# Side-chain changes in a nanobody directed at a cupin domain

The binder, a 126-residue nanobody, covered a patch of strands and neighboring loops on a cupin type-2 domain-containing protein from Eubacteriales. All structures and binding effects described here were computed, and none has been tested experimentally.

Target: MEIVNFLRQPAQIESVHGGEGLCRNCRVLGPESFDTPVRFLYYTVLPSGASFGEHTHGDDNEVYLVLEGSGLYSMNGEAASVEAGDVLINKPFAFHFLKNTGDSEMRVLVFEVYNR

Starting design: QVQLVESGGGLVQAGGSLRLSCAASGRLDDRYVVGWFRQAPGKEREIVGAILIAEGGTYYADSVRGRVTISRDYAQNTVYLQMNSLKPEDTAVYYCAAARVPGILKFSDPEQYDYWGQGTQVTVSS

Structure prediction before any mutation:
């Protein structure tokens, strides 16, 4: 049985995908924890004005779960305001971007499932 | 609130390059999208590409992908469309447009843009 509390895991202070600002980026689980094609689970805290820079992935889905805060999200020629409770699905090969446009921290869980 | 002025159009030979400019007179905060559209004679206005001002993303129509680049000059409040390897089918009036993101904004939908420039003619000769 594997139990990990992502609120108590160490985080790196870093730019995410060349975005603005520095985020607290925590790799909660890696591929070693999964028997299925889940690549990772991250917990990331974006200070106000920080962003995940625009980027793309290969043949996978990447999912952002917004736990707290609000922001601006874009994917493949569409953009939307997002808030806590939103689940954002980055389609395979899609260019995507997320920015904390609120006044407080934005807290996001991120996981990625690849196609074999 | 926002006024847009295009410049840089003109006559260019096939295979050549041209850079269009879109100067904005109003504030373009992080929630703005600037799109480049074109309209050839007898055709509907179509997206060329767009940029999210937050430096989040660029979008390019398939017909121009790999041949165009959209960029922004923060100091000049200006968005550029660099076009390379121009073809006669690129001949059109090119428009700059801007919209502020509401709940959802589709970059390719001209009806979602609130502000439009007057357009600049690009003519590509063979």
């Amino acid at each position: 049985m594997e139990i990990v509390n992502f609120l108590r895991q160490p985080a790196q202070i870093e730019s995410v995908h060349g975005g603005e600002g520095l985020c607290r980026n925590c790799r909660v689980l890696g591929p070693e924890s999964f028997d299925t094609p889940v690549r990772f689970l991250y917990y990331t805290v974006l200070p106000s004005g920080a962003s995940f820079g625009e980027h793309t992935h290969g043949d996978d889905n990447e999912v952002y779960l917004v736990l707290e805060g609000s922001g601006l999200y874009s994917m493949n020629g569409e953009a939307a305001s997002v808030e806590a409770g939103d689940v954002l699905i980055n389609k395979p090969f899609a260019f995507h971007f997320l920015k904390n446009t609120g006044d407080s921290e934005m807290r996001v869980l991120v996981f990625e499932v690849y196609n074999r | 609130q926002v006024q847009l002025v295009e410049s840089g159009g003109g006559l260019v030979q096939a295979g050549g390059s041209l850079r269009l400019s879109c100067a904005a007179s109003g504030r373009l905060d992080d929630r703005y999208v600037v799109g480049w559209f074109r309209q050839a004679p007898g055709k509907e206005r179509e997206i060329v590409g767009a940029i999210l001002i937050a430096e989040g993303g660029t979008y390019y129509a398939d017909s121009v992908r790999g041949r165009v680049t959209i960029s922004r000059d923060y100091a000049q409040n200006t968005v550029y469309l660099q076009m390379n390897s121009l073809k006669p089918e690129d001949t059109a009036v090119y428009y700059c447009a801007a919209a502020r993101v509401p709940g959802i904004l589709k970059f390719s939908d001209p009806e979602q843009y609130d502000y439009w420039g007057q357009g600049t003619q690009v003519t590509v000769s063979s």

Numbering runs sequentially along each chain, without an antibody scheme. Initially, the binder's CDR3 loop lay along target G77–S81, CDR2 met target L72 and F97, and CDR1 reached target K99 and T101. Each candidate introduced swaps into the working design, the best binder so far, and was compared with it.

## 1. R31F/G103K

With R31F/G103K, predicted association deteriorated sharply. Binder R31 in CDR1 had hydrogen-bonded to target S81 and T101, while G103 in CDR3 paired backbones with S81. Phenylalanine cannot supply arginine's hydrogen bonds, but the candidate had no reliable modeled position, leaving the cause unresolved.

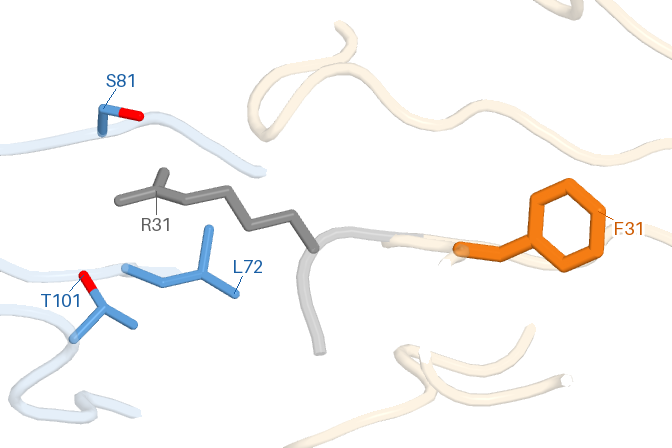
R31F near target L72, S81 and T101, overlaid on the earlier pose, with the old side chain gray, the new one orange and target residues blue. Throughout, dashed lines are the polar contacts of just the one model drawn; the description keeps to bonds found in a majority of the models.

## 2. G103R

The G103R variant was greatly improved in predicted binding and became the working design. Arginine kept the backbone pairing with target S81, added a side-chain hydrogen bond to that backbone, and formed a salt bridge with target D86. Binder P102 also paired with S81. These gains, and binder D30 moving away from like-charged target E20, apparently outweighed the loss of binder R31's hydrogen bonds.

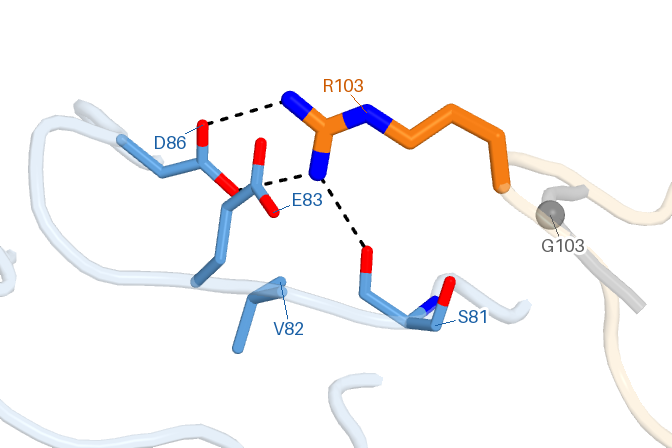
G103R beside target S81, V82, E83 and D86.

## 3. L52I/R103G

Carrying L52I/R103G, the modeled complex appeared far less stable than the working design and could not be placed reliably. Glycine removed the side chain that reached target D86, while isoleucine reshaped a CDR2 contact with target L72 and F97. The starting design had docked with G103, suggesting that L52I contributed.

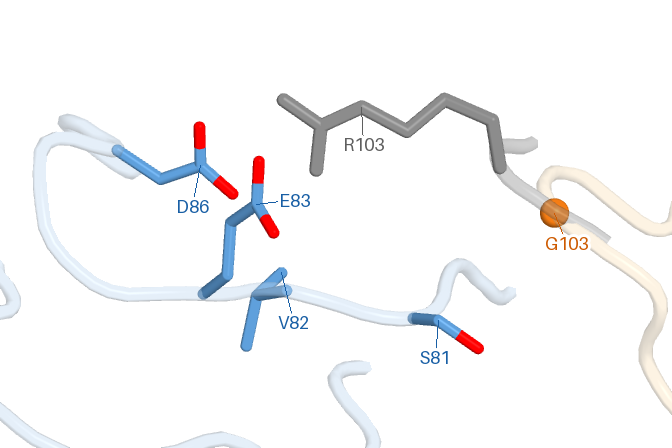
R103G beside target S81, V82, E83 and D86.

## 4. A54H/F107N

For A54H/F107N, the computed binding verdict was strongly unfavorable. Binder A54 had rested against target K99 and hydrogen-bonded to it through its backbone. F107 had paired backbones with target G77 and covered G77–A79. Added bulk in CDR2 or the lost CDR3 ring could have been responsible, but no dependable structure emerged.

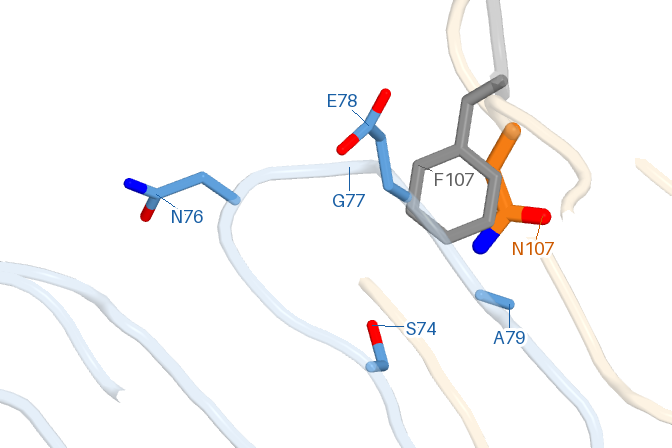
F107N near target S74 and N76–A79.

## 5. V101F/L105I

V101F/L105I was expected to lower affinity substantially. Both CDR3 positions kept their contacts, 101 with target L72, A79 and A80, and 105 with the A79 backbone. Isoleucine added packing against A79, and binder R103 gained a salt bridge with target E83. However, binder D30 lost its salt bridge to target K99, and binder P102 its backbone pairing with target S81, suggesting a shifted fit.

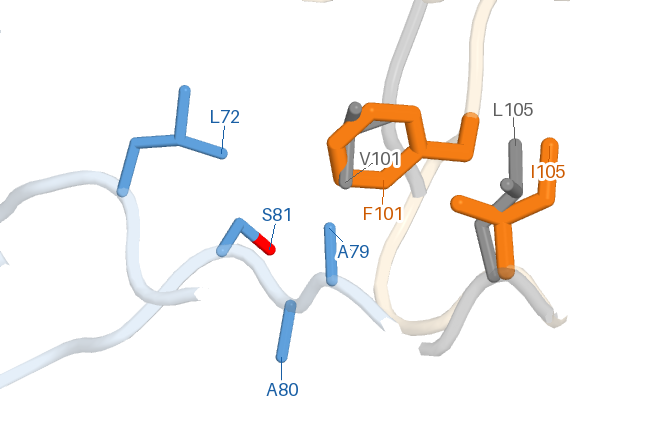
V101F/L105I beside target L72 and A79–S81.

## 6. V101I/L105K

The V101I/L105K variant was predicted to bind much more weakly than the working design, and its orientation was uncertain. Isoleucine enlarged the side chain facing target L72, A79 and A80, while lysine put a charge where leucine had paired backbones with A79. Either could have disturbed CDR3.

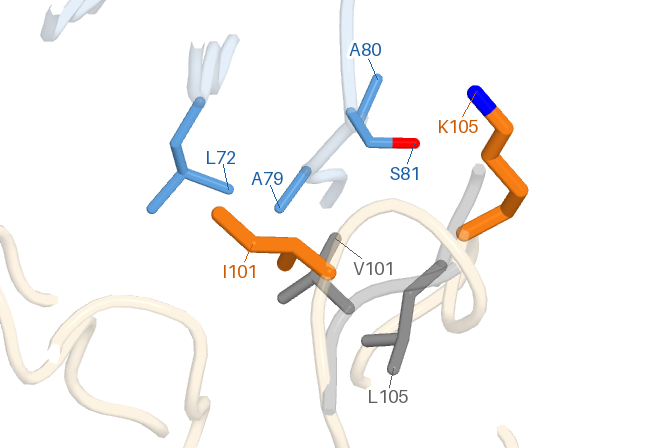
V101I/L105K overlaid on the earlier pose, near target L72 and A79–S81.

## 7. L105W/K106A

With L105W/K106A, modeled association deteriorated severely, leaving no trustworthy arrangement. Binder L105 had bonded to the backbone of target A79, whereas K106 only grazed target G77 and E78. Tryptophan's bulk or the loss of a positive charge near E78 may have mattered.

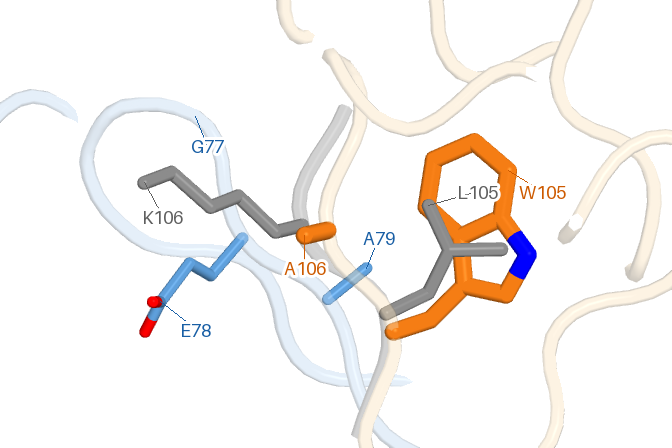
L105W/K106A near target G77–A79.

## 8. R31L/L105V

Predicted binding of R31L/L105V was badly impaired, with no reliable placement. Binder R31 had been only marginally in contact with target T101. Valine at 105 branches closer to the backbone than leucine and might have disturbed pairing with target A79, although the swaps were not separated.

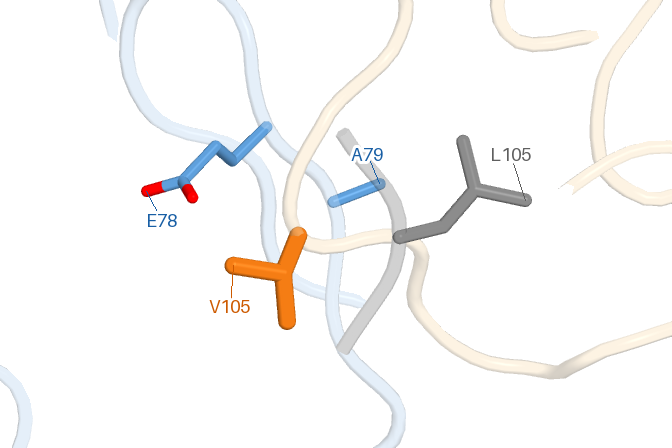
L105V overlaid on the earlier pose, near target E78 and A79.

## 9. P102N

Carrying P102N, the modeled complex appeared much less stable. Proline's backbone had hydrogen-bonded to target S81, but asparagine made only glancing contact. Proline restricts backbone rotation and probably held this part of CDR3 in a shape suited to pairing.

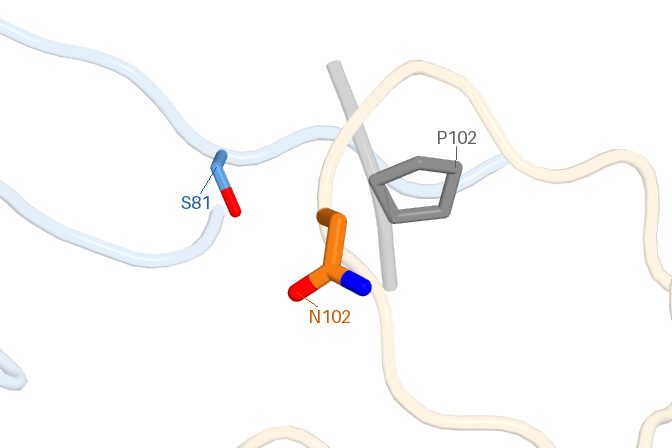
P102N beside target S81.

## 10. E55P/A99V

For E55P/A99V, the predicted verdict was favorable, and both swaps entered the working design. Binder E55 in CDR2 had pressed against target E20, bringing negative charges together. Proline kept the contact without the repulsion, a plausible source of the gain. Binder position 99 had no persistent target contact as either residue, though an indirect contribution remained possible.

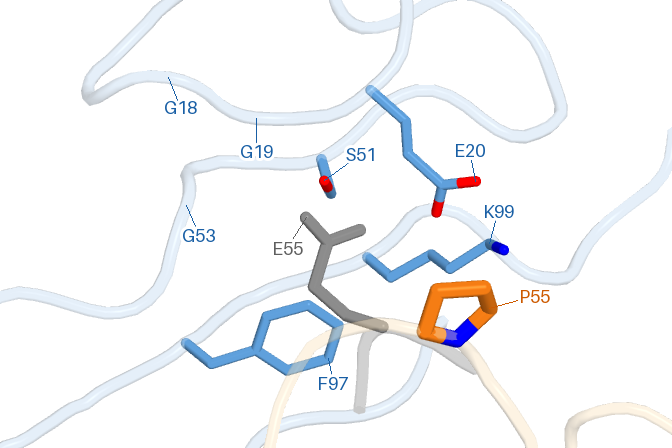
E55P among target G18–E20, S51, G53, F97 and K99.

## 11. G56E/V101F

G56E/V101F was expected to reduce affinity greatly. Binder G56 had only brushed target E54 and F97. Glutamate lay against F97 and hydrogen-bonded to target S51 and the E20 backbone, but brought a negative charge back beside E20. F101 extended valine's contacts to target S81. Meanwhile, binder D30, R31 and P55 lost interactions with target K99, T101 and E20, respectively. Repulsion or crowding may have outweighed the new contacts.

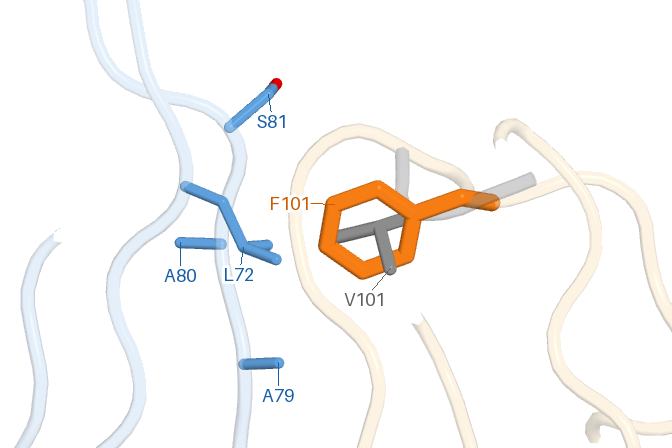
V101F beside target L72 and A79–S81.

## 12. F107H

The F107H variant was predicted to bind more weakly than the working design. Histidine preserved the backbone bond to target G77 and contact with E78, but no longer covered A79. Its smaller, more polar ring probably suited that nonpolar spot less well.

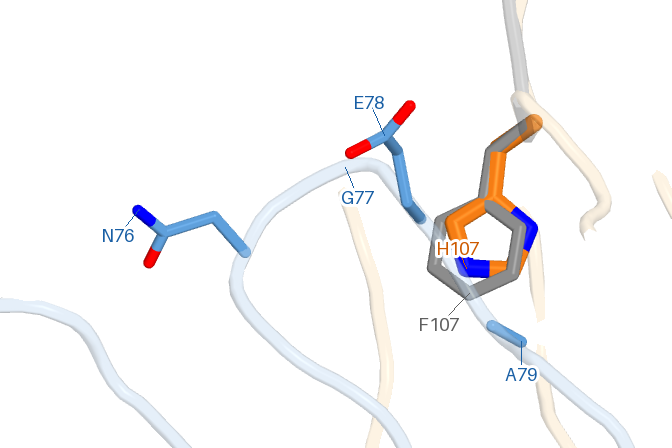
F107H beside target N76–A79.

## 13. L105Y

With L105Y, predicted association deteriorated sharply, and no credible docking remained. Tyrosine alone was therefore enough to unsettle the model. Leucine's listed contact was only a backbone bond to target A79, which did not explain this sensitivity; its side chain may have supported the shape of CDR3.

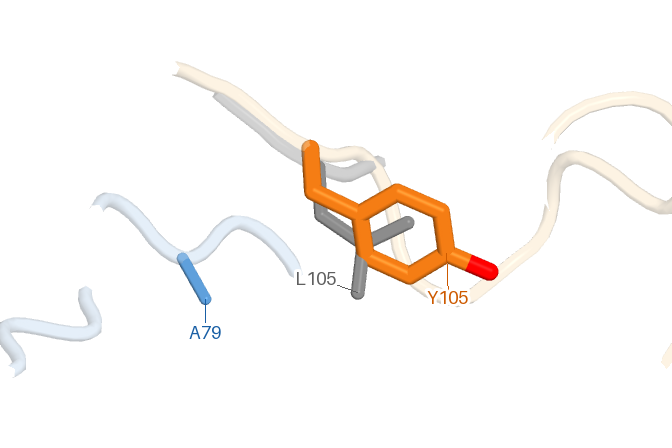
L105Y near target A79.

## 14. R31I/P55V

Computed binding of R31I/P55V was impaired. Isoleucine lost arginine's contact with target T101, while valine lay against target F97 and K99 instead of E20. Binder D30 also lost its salt bridge to K99. The new nonpolar contacts apparently did not compensate.

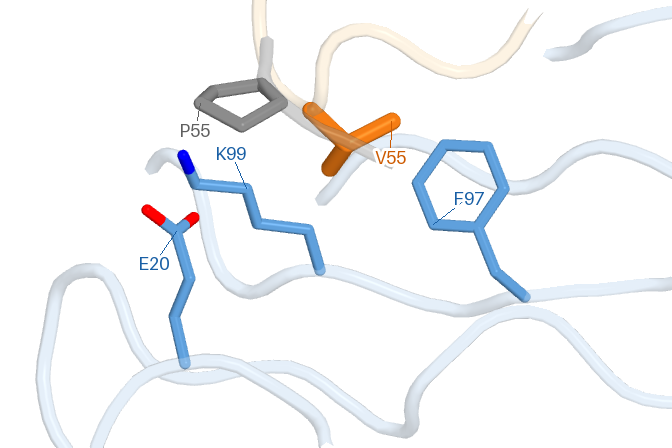
P55V near target E20, F97 and K99.

## 15. R103K

Carrying R103K, the modeled complex appeared less stable. Lysine retained backbone pairing with target S81 but lost the side-chain bonds to S81 and D86, despite new contacts from binder L52 and V101. Arginine's longer, forked side chain probably bridged those partners more readily.

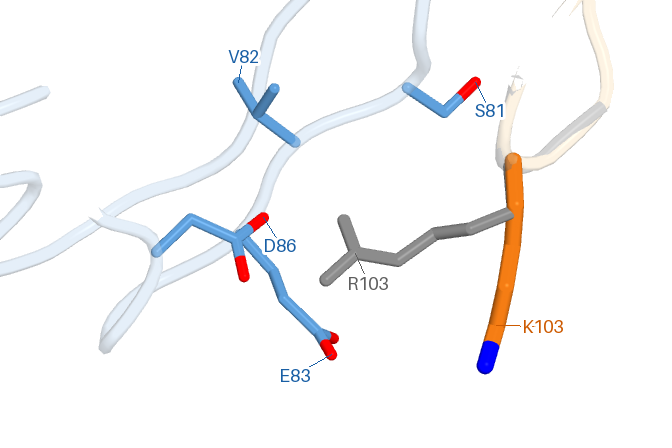
R103K beside target S81, V82, E83 and D86.

## 16. R31N/S108T

For R31N/S108T, the computed verdict was favorable, and both swaps were carried forward. Asparagine kept arginine's contact with target T101 and added a hydrogen bond. Binder D30 settled against target K99, though it also approached E20. Binder position 108 made no lasting target contact either way. The short polar side chain at 31 offered the likelier explanation, but was not tested alone.

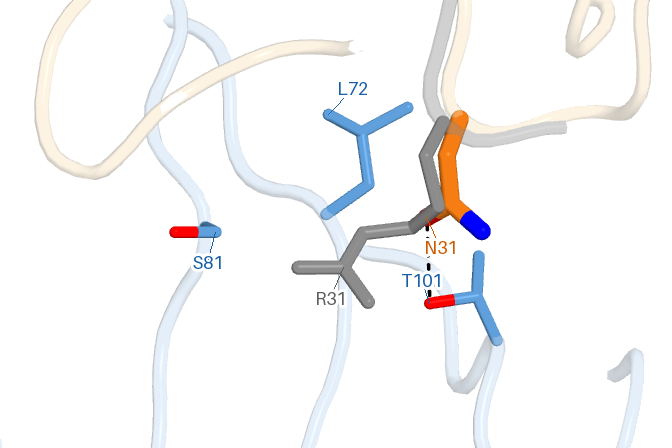
R31N near target L72, S81 and T101.

## 17. N31M/R103K

N31M/R103K was expected to lower affinity. Methionine touched target L72, S81 and T101 but lost asparagine's hydrogen bond. Lysine this time kept the salt bridge with target D86 and most of the bonding to S81, losing one backbone interaction. Charge pairing alone therefore seemed insufficient, and either swap could have contributed.

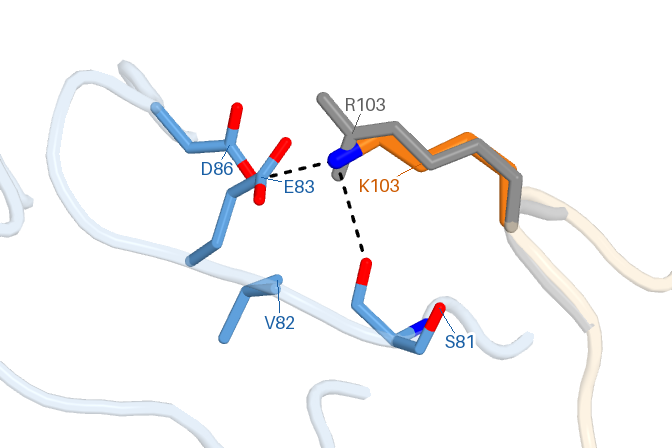
R103K beside target S81, V82, E83 and D86.

## Final design and target preferences

Candidate 16 was the best overall. It carried R31N/E55P/A99V/G103R/S108T, had a confidently modeled interface, and was predicted to bind far better than the starting design.

Final design: QVQLVESGGGLVQAGGSLRLSCAASGRLDDNYVVGWFRQAPGKEREIVGAILIAPGGTYYADSVRGRVTISRDYAQNTVYLQMNSLKPEDTAVYYCAAVRVPRILKFTDPEQYDYWGQGTQVTVSS

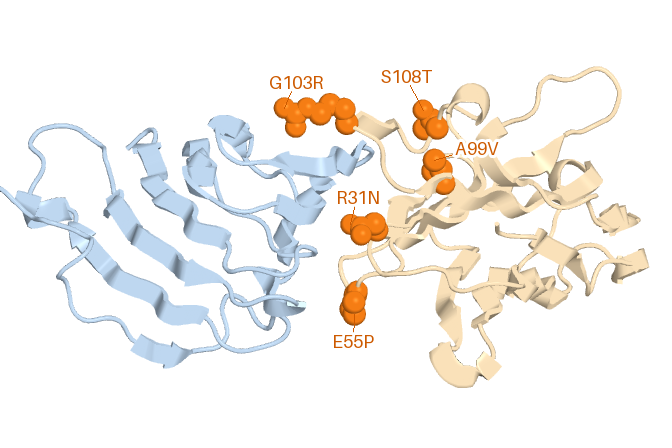
The final complex, with the target pale blue, the binder pale orange and side chains that differ from the start as orange spheres.

The predictions favored a CDR3 backbone paired with target G77, A79 and S81. The clearest side-chain preferences were proline at binder 102, arginine at 103 reaching target D86, and phenylalanine at 107 covering target G77–A79. Every candidate that replaced binder V101 or L105 fared much worse, although only L105Y was isolated.

Evidence for the other loops came mostly from paired swaps. It favored a short hydrogen-bonding residue at binder 31 facing target T101, an uncharged proline at 55 beside target E20, and retention of L52 and A54 against target F97. Binder D30's salt bridge to target K99 was lost in several poorer candidates and appeared worth preserving. The models argued against further acidic residues near target E20, hydrophobic replacements at binder 31, and bulky aromatics at binder 101 or 105.